The target was the lipoyl-binding domain of the dihydrolipoyllysine-residue acetyltransferase component of the pyruvate dehydrogenase complex from Cupriavidus necator.

Target sequence: TIEVKVPDIGDYDAVPVIEVHVKAGDTINAEDAVVTLESDKATMDVPSPQGGVVKEVKVKVGDNVAEGTLLLILE

Starting nanobody (VHH), numbered sequentially along the chain: QLQLVESGGGLVQAGGSLRLSCTASGSSYFMGWFRQGPGKEREFVAVILVEDGRTYYVDSVKGRFTISRDNAKNTLYLQMNSLKSEDTAVYYCAAIEPGRRGDFYWGKGTRVTVSS

Here is the predicted structure of the unmutated complex.
Amino acid sequence: TIEVKVPDIGDYDAVPVIEVHVKAGDTINAEDAVVTLESDKATMDVPSPQGGVVKEVKVKVGDNVAEGTLLLILE
Amino acid sequence: QLQLVESGGGLVQAGGSLRLSCTASGSSYFMGWFRQGPGKEREFVAVILVEDGRTYYVDSVKGRFTISRDNAKNTLYLQMNSLKSEDTAVYYCAAIEPGRRGDFYWGKGTRVTVSS
């Protein structure tokens, strides 16, 4: 399994998830946006580092997340 | 501290409409509505980005609910049409202040009950 986590988000302690683009069972490709995060300065899509089938999504819209927060698991 | 006060909840028949309001005491860049149904976790309903007006909705309410904001009154609205029993929940107004922390501020909630 592969863990997909929030990358470096710069000068922010936490940002909200405003969109989740995937669900368990989806097949995705490398670089596909999996979630969208929003700060007061920018919208940030988080890409998947690799392709695979989504086993589990660990976040939902409205969660605050920080660098290293687990977003989803690929099979 | 940012304070949020909701109003407009009530009992409504399925297929009916209701409009929720939330007045905020200060600045935010992200305002939205969340809800918590009986025995369920709090879930996202709709959000508006204050600066540019972009909106996002959970799929189950798209086409039925409309989020909007009156900037002059610092008031957030949720127009809920074609209500279903599954929309029964306590609805919370939420906001995030500008800056690095990203913490949500929450209202006390307003109850919406949709009867069949």

All structures and effects described here were predicted by computation, and none was measured.

## Step 1: Glycine 102 to asparagine

When the binder carried the glycine 102 to asparagine mutation, its predicted affinity fell sharply. In the parent, here the starting design, Gly102 lay in the third complementarity-determining region (CDR3) and hydrogen-bonded through its backbone to target Asn64. The variant could not be placed reliably on the target, possibly because that bond depended on a close approach or a conformation suited to glycine. Gly102 was retained.

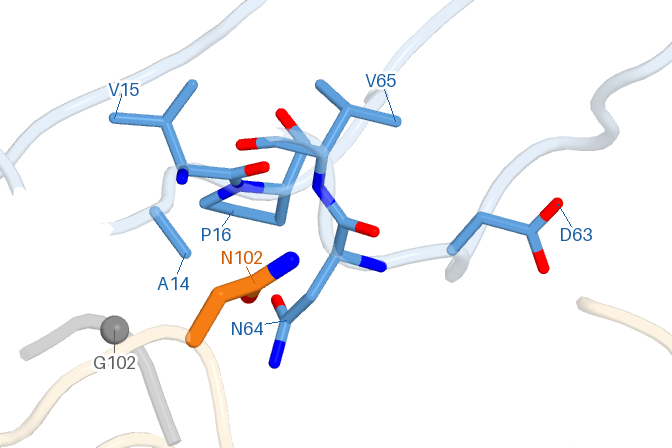
Glycine 102 (gray) to asparagine (orange), overlaid on the parent pose, with target residues including Pro16, Asp63 and Asn64 in blue. Only one of the repeated predictions is pictured each time, with dashes for its possible hydrogen bonds; the text goes by what most predictions agree on, which may be fewer bonds.

## Step 2: Arginine 54 to tyrosine

In this binder, mutating arginine 54 to tyrosine greatly reduced predicted binding. Arg54, in CDR2, had formed a salt bridge with Glu38 and a hydrogen bond to Thr43, both on target strands. No dependable binding mode emerged with tyrosine, plausibly because a neutral ring could not replace the charge pairing. The mutation was dropped.

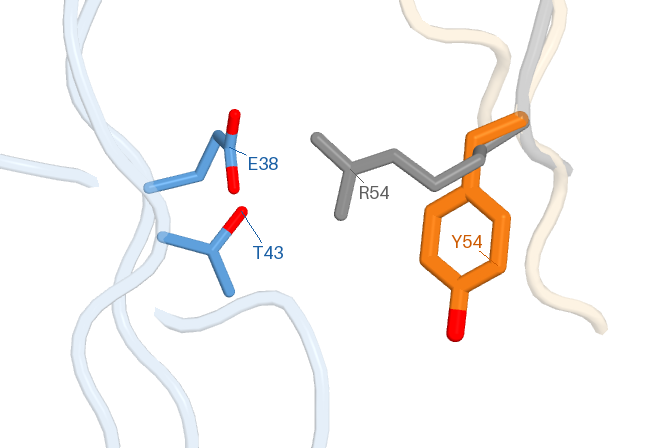
Arginine 54 to tyrosine, overlaid on the parent pose, with target Glu38 and Thr43.

## Step 3: Arginine 101 to proline

The change was arginine 101 to proline, and the predicted verdict was strongly destabilizing for binding. Arg101 had only grazed target Asp13 and Ala14, yet the variant's position on the target became uncertain. Those marginal contacts did not explain the loss; proline, which restricts the backbone and lacks an amide hydrogen, may have distorted CDR3. The parent was kept.

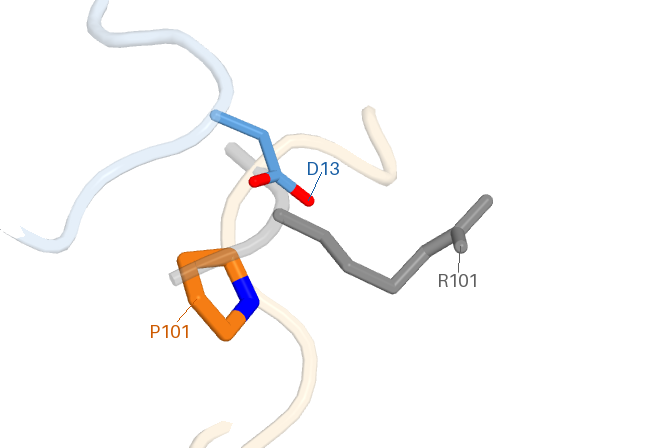
Arginine 101 to proline, overlaid on the parent pose, with target Asp13.

## Step 4: Arginine 100 to lysine

Within the binder, the arginine 100 to lysine change markedly decreased computed affinity. Arg100 had lain along target loop residues Asp11, Tyr12 and Asp13, hydrogen-bonding to the Asp11 backbone and engaging Asp13 through both a salt bridge and a backbone-to-backbone hydrogen bond. Lysine gave no well-defined complex, suggesting that positive charge was insufficient without arginine's reach and flat guanidinium group. Arg100 stayed.

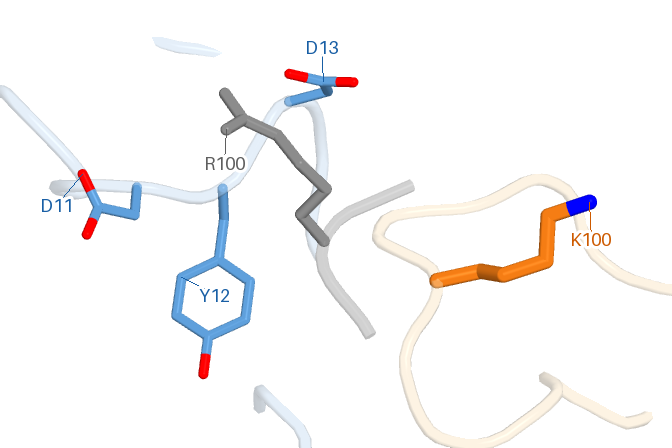
Arginine 100 to lysine, overlaid on the parent pose, with target Asp11, Tyr12 and Asp13.

## Step 5: Leucine 49 to tyrosine

When the binder carried the leucine 49 to tyrosine mutation, its predicted affinity fell. Leu49, in CDR2, had rested against target Glu38, the partner of binder Arg54. The variant's placement was unreliable, and the larger ring may have crowded this region. It was not carried forward.

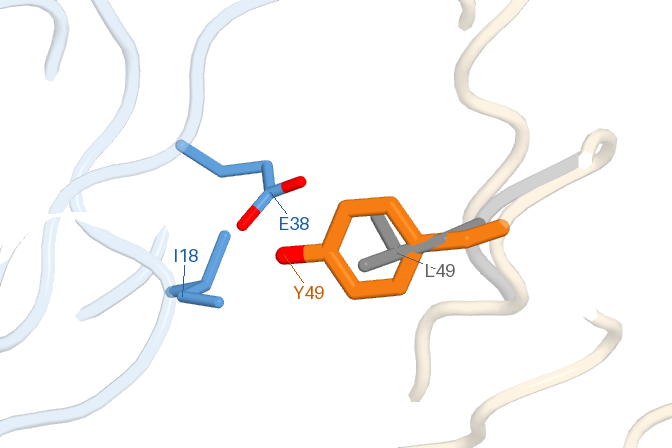
Leucine 49 to tyrosine, overlaid on the parent pose, with target Ile18 and Glu38.

## Step 6: Glycine 102 to glutamine

In this binder, mutating glycine 102 to glutamine reduced modelled binding. The complex was too uncertain to show whether the backbone hydrogen bond to target Asn64 survived. Glutamine cost less than the smaller asparagine, so the penalty did not simply follow size, although both results suggested a preference for glycine. The parent was unchanged.

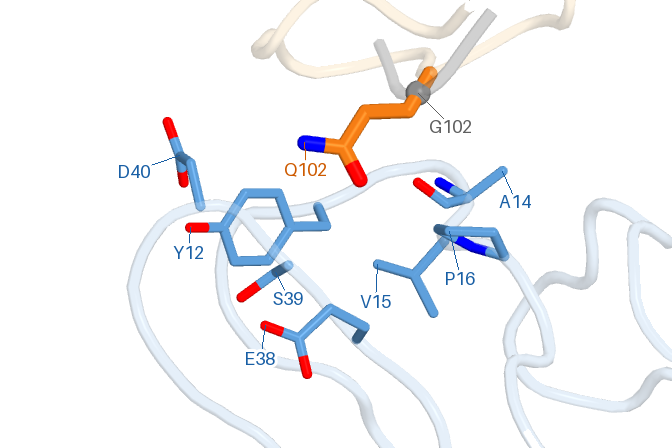
Glycine 102 to glutamine, with target residues including Tyr12, Pro16, Glu38 and Asp40.

## Step 7: Proline 98 to leucine

For the proline 98 to leucine variant, the computed verdict was strongly destabilizing for binding. Pro98 had packed against Asp40 in a target loop, whereas the variant had no clear docking arrangement. Leucine is also nonpolar, so the loss may have reflected the proline ring's compact shape or its restraint of CDR3. Proline was retained.

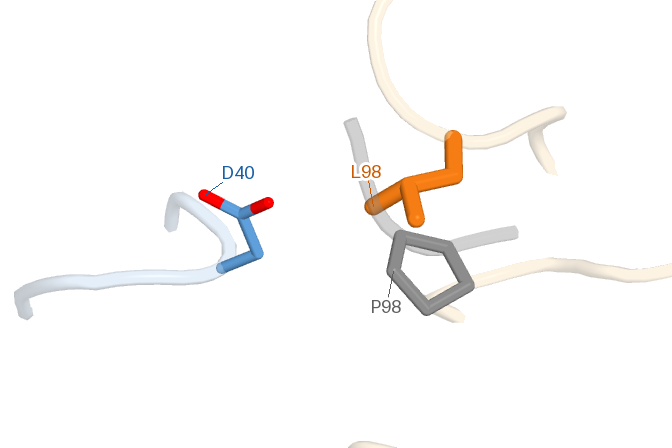
Proline 98 to leucine, with target Asp40.

## Step 8: Arginine 100 to tyrosine

Within the binder, the arginine 100 to tyrosine change greatly decreased predicted affinity. Arginine's contacts with target Asp11, Tyr12 and Asp13 gave way to an unresolved interface. Tyrosine offered a flat group without charge, and lysine had offered charge without a flat group, so this acidic loop appeared to favor having both. Arg100 was again kept.

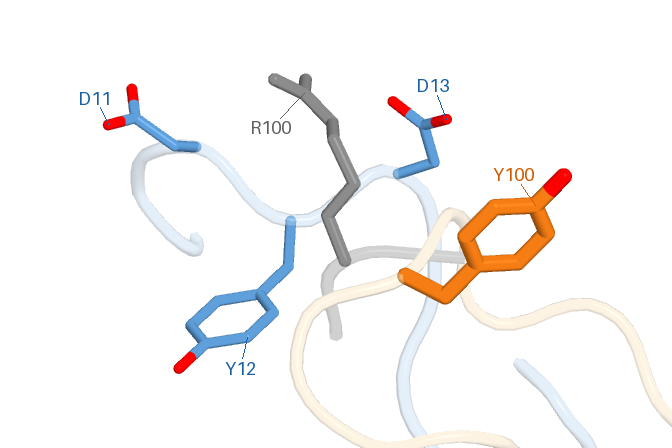
Arginine 100 to tyrosine, with target Asp11, Tyr12 and Asp13.

## Step 9: Leucine 49 to isoleucine

When the binder carried the leucine 49 to isoleucine mutation, its predicted affinity rose. Ile49 lay against target Glu38 as leucine had, while binder Arg100 lost its packing and hydrogen bond with target Asp11, so the contacts did not explain the gain. Given the tyrosine result, a compact, β-branched side chain may have fitted best here. This variant became the parent.

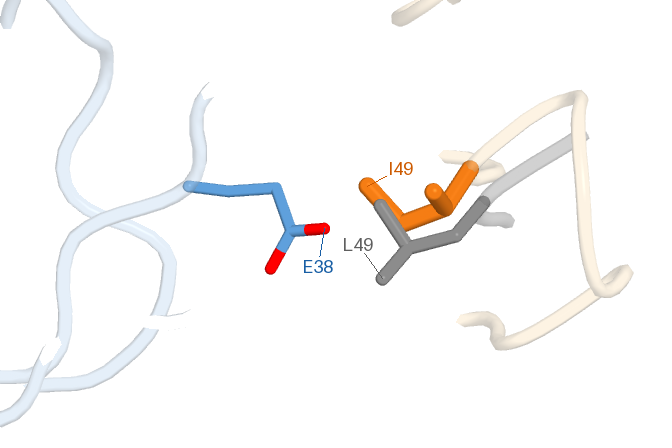
Leucine 49 to isoleucine, with target Glu38.

## Step 10: Phenylalanine 104 to tyrosine

In this binder, mutating phenylalanine 104 to tyrosine strongly boosted predicted binding. Phe104, near the end of CDR3, had packed against target Asn64. Tyrosine preserved that contact, extended the packing to target Gly62 and hydrogen-bonded to the Gly62 backbone. The added hydroxyl probably accounted for the gain by supplying a polar bond without sacrificing the ring. Tyr104 joined Ile49 in the new parent.

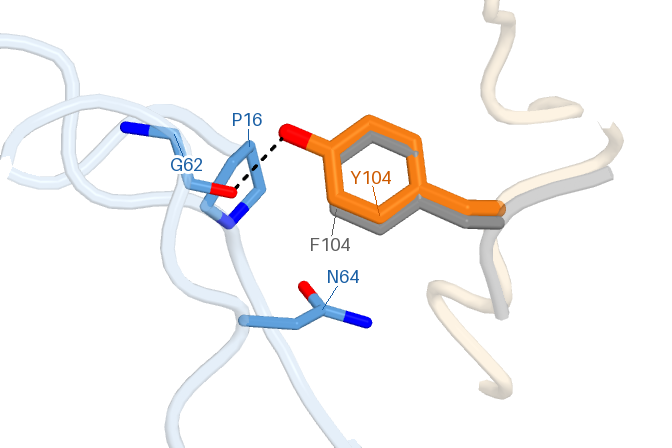
Phenylalanine 104 to tyrosine, with target Pro16, Gly62 and Asn64.

## Step 11: Phenylalanine 30 to glutamate

The change was phenylalanine 30 to glutamate, and the predicted effect on binding was severely destabilizing. Phe30, in CDR1, had covered the nonpolar strand residues Pro16 and Ile18 of the target. No trustworthy complex was obtained with glutamate, which presumably removed hydrophobic packing while bringing negative charge toward an already acidic surface. The mutation was discarded.

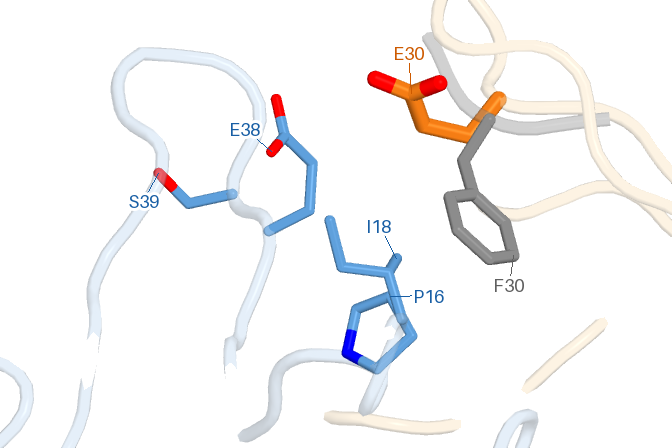
Phenylalanine 30 to glutamate, overlaid on the parent pose, with target Pro16, Ile18, Glu38 and Ser39.

## Step 12: Tyrosine 104 to glutamine

Within the binder, the tyrosine 104 to glutamine change sharply decreased modelled affinity. Tyr104 had lain against target Gly62 and Asn64 and bonded to the Gly62 backbone, but the variant's orientation was doubtful. Because glutamine can also donate hydrogen bonds, the result suggested that the rigid aromatic ring mattered too. Tyr104 remained.

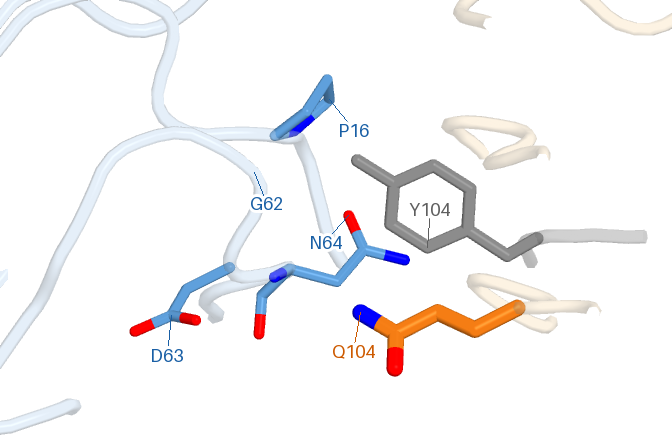
Tyrosine 104 to glutamine, with target Pro16, Gly62, Asp63 and Asn64.

## Step 13: Glycine 99 to leucine

When the binder carried the glycine 99 to leucine mutation, its computed affinity fell steeply. The Gly99 backbone, in CDR3, had hydrogen-bonded to target Asp40. With leucine the binder could not be positioned with confidence, perhaps because a side chain obstructed this close approach or disfavored the loop's conformation. The parent was kept.

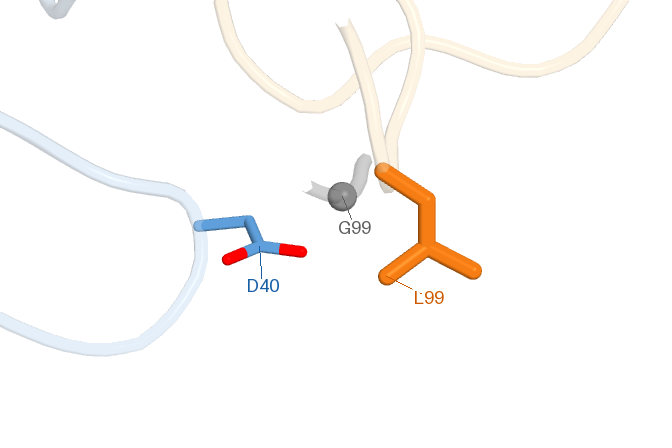
Glycine 99 to leucine, with target Asp40.

## Step 14: Glutamate 51 to glycine

In this binder, mutating glutamate 51 to glycine did not appreciably alter predicted binding. Glu51, in CDR2, had only brushed target Asp40, and glycine made no persistent contact with the target. This peripheral side chain therefore seemed to contribute little, and the mutation was not adopted.

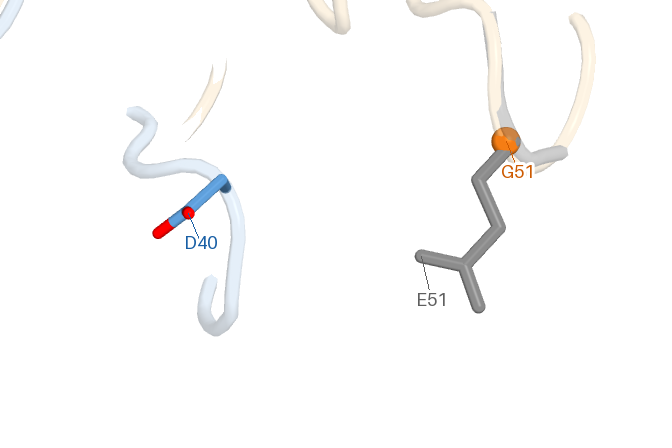
Glutamate 51 to glycine, with target Asp40.

## Step 15: Isoleucine 96 to arginine

For the isoleucine 96 to arginine variant, the predicted verdict was destabilizing for binding. Ile96, near the start of CDR3, had rested on target Pro16. Arginine packed against target Val15 and Pro16 and hydrogen-bonded to target Asn64 and the Ala14 backbone. The added contacts did not make a better design, possibly because partly burying a charge beside nonpolar residues cost more than they returned. Ile96 was retained.

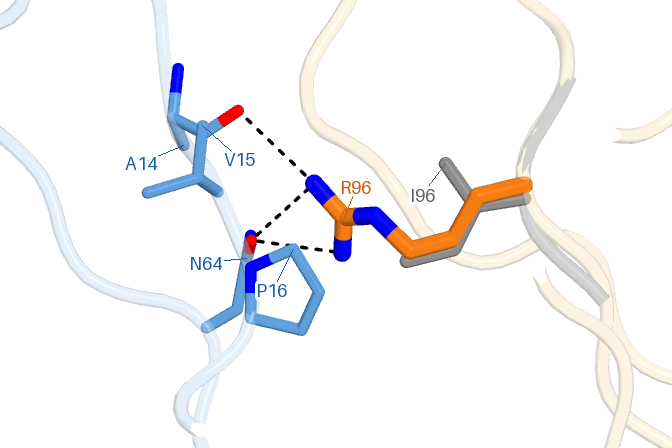
Isoleucine 96 to arginine, with target Ala14, Val15, Pro16 and Asn64.

## Step 16: Valine 47 to tyrosine

Within the binder, the valine 47 to tyrosine change increased predicted affinity. Val47, at the edge of CDR2, had made no lasting target contact, whereas tyrosine reached target Ile18 and Val61 and hydrogen-bonded to the Ile18 backbone. Binder Tyr56 meanwhile exchanged its contacts with target Ile18 and Glu19 for packing against Val61. The larger side chain probably filled space that valine had left open. This variant became the parent.

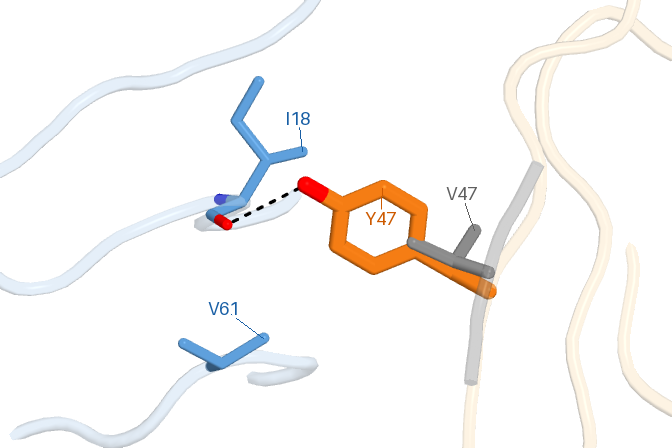
Valine 47 to tyrosine, with target Ile18 and Val61.

## Step 17: Glycine 99 to glutamate

When the binder carried the glycine 99 to glutamate mutation, its predicted affinity fell far below the parent's. The Gly99 backbone had bonded to target Asp40, and the variant yielded no reliable interface. Repulsion from Asp40 may have contributed, but neutral leucine had also fared very poorly, making the loss of glycine the likelier shared cause. The mutation was dropped.

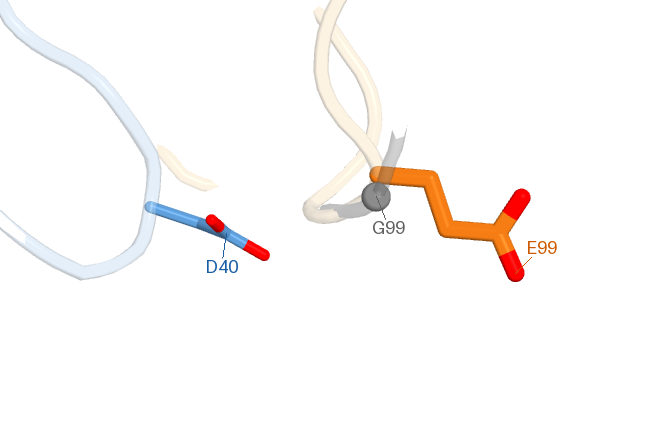
Glycine 99 to glutamate, overlaid on the parent pose, with target Asp40.

## Final design and target preferences

The highest-ranked design combined valine 47 to tyrosine, leucine 49 to isoleucine and phenylalanine 104 to tyrosine. It was predicted to bind far better than the starting design, and its interface was modelled with confidence.

Final sequence: QLQLVESGGGLVQAGGSLRLSCTASGSSYFMGWFRQGPGKEREFVAYIIVEDGRTYYVDSVKGRFTISRDNAKNTLYLQMNSLKSEDTAVYYCAAIEPGRRGDYYWGKGTRVTVSS

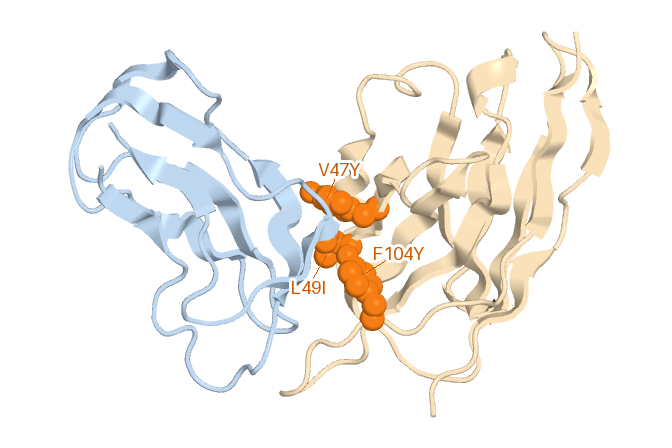
The final complex, with the target in pale blue, the binder in pale orange and the side chains that differ from the start as orange spheres.

Over the target's strand residues Pro16, Ile18, Gly62 and Asn64 and the adjoining Val61, the predictions favored nonpolar and aromatic side chains. Binder Phe30 and Ile96 covered Pro16, while Phe34, Phe44 and Tyr56, none of which was varied, lay around Val61 and Gly62. Tyrosine was preferred at binder positions 47 and 104, where it both packed and hydrogen-bonded to the target backbone.

Opposite the target's acidic residues, the predictions favored arginine at binder positions 54 and 100, paired with Glu38 and Asp13 respectively, and isoleucine at position 49 beside Glu38. Binder Tyr29, also untested, lay along target Glu38 to Asp40. CDR3 fared best with Pro98 against target Asp40 and with glycine at positions 99 and 102, whose backbones bonded to target Asp40 and Asn64.

The predictions disfavored replacing those glycines or Pro98, and exchanging Arg54 or Arg100, the latter even for lysine. They also argued against proline at binder position 101, whose backbone bonded to that of target Ala14 in the final model. Other choices to avoid were a charged residue at binder position 30 or 96, a bulky ring at 49 and loss of the ring at 104.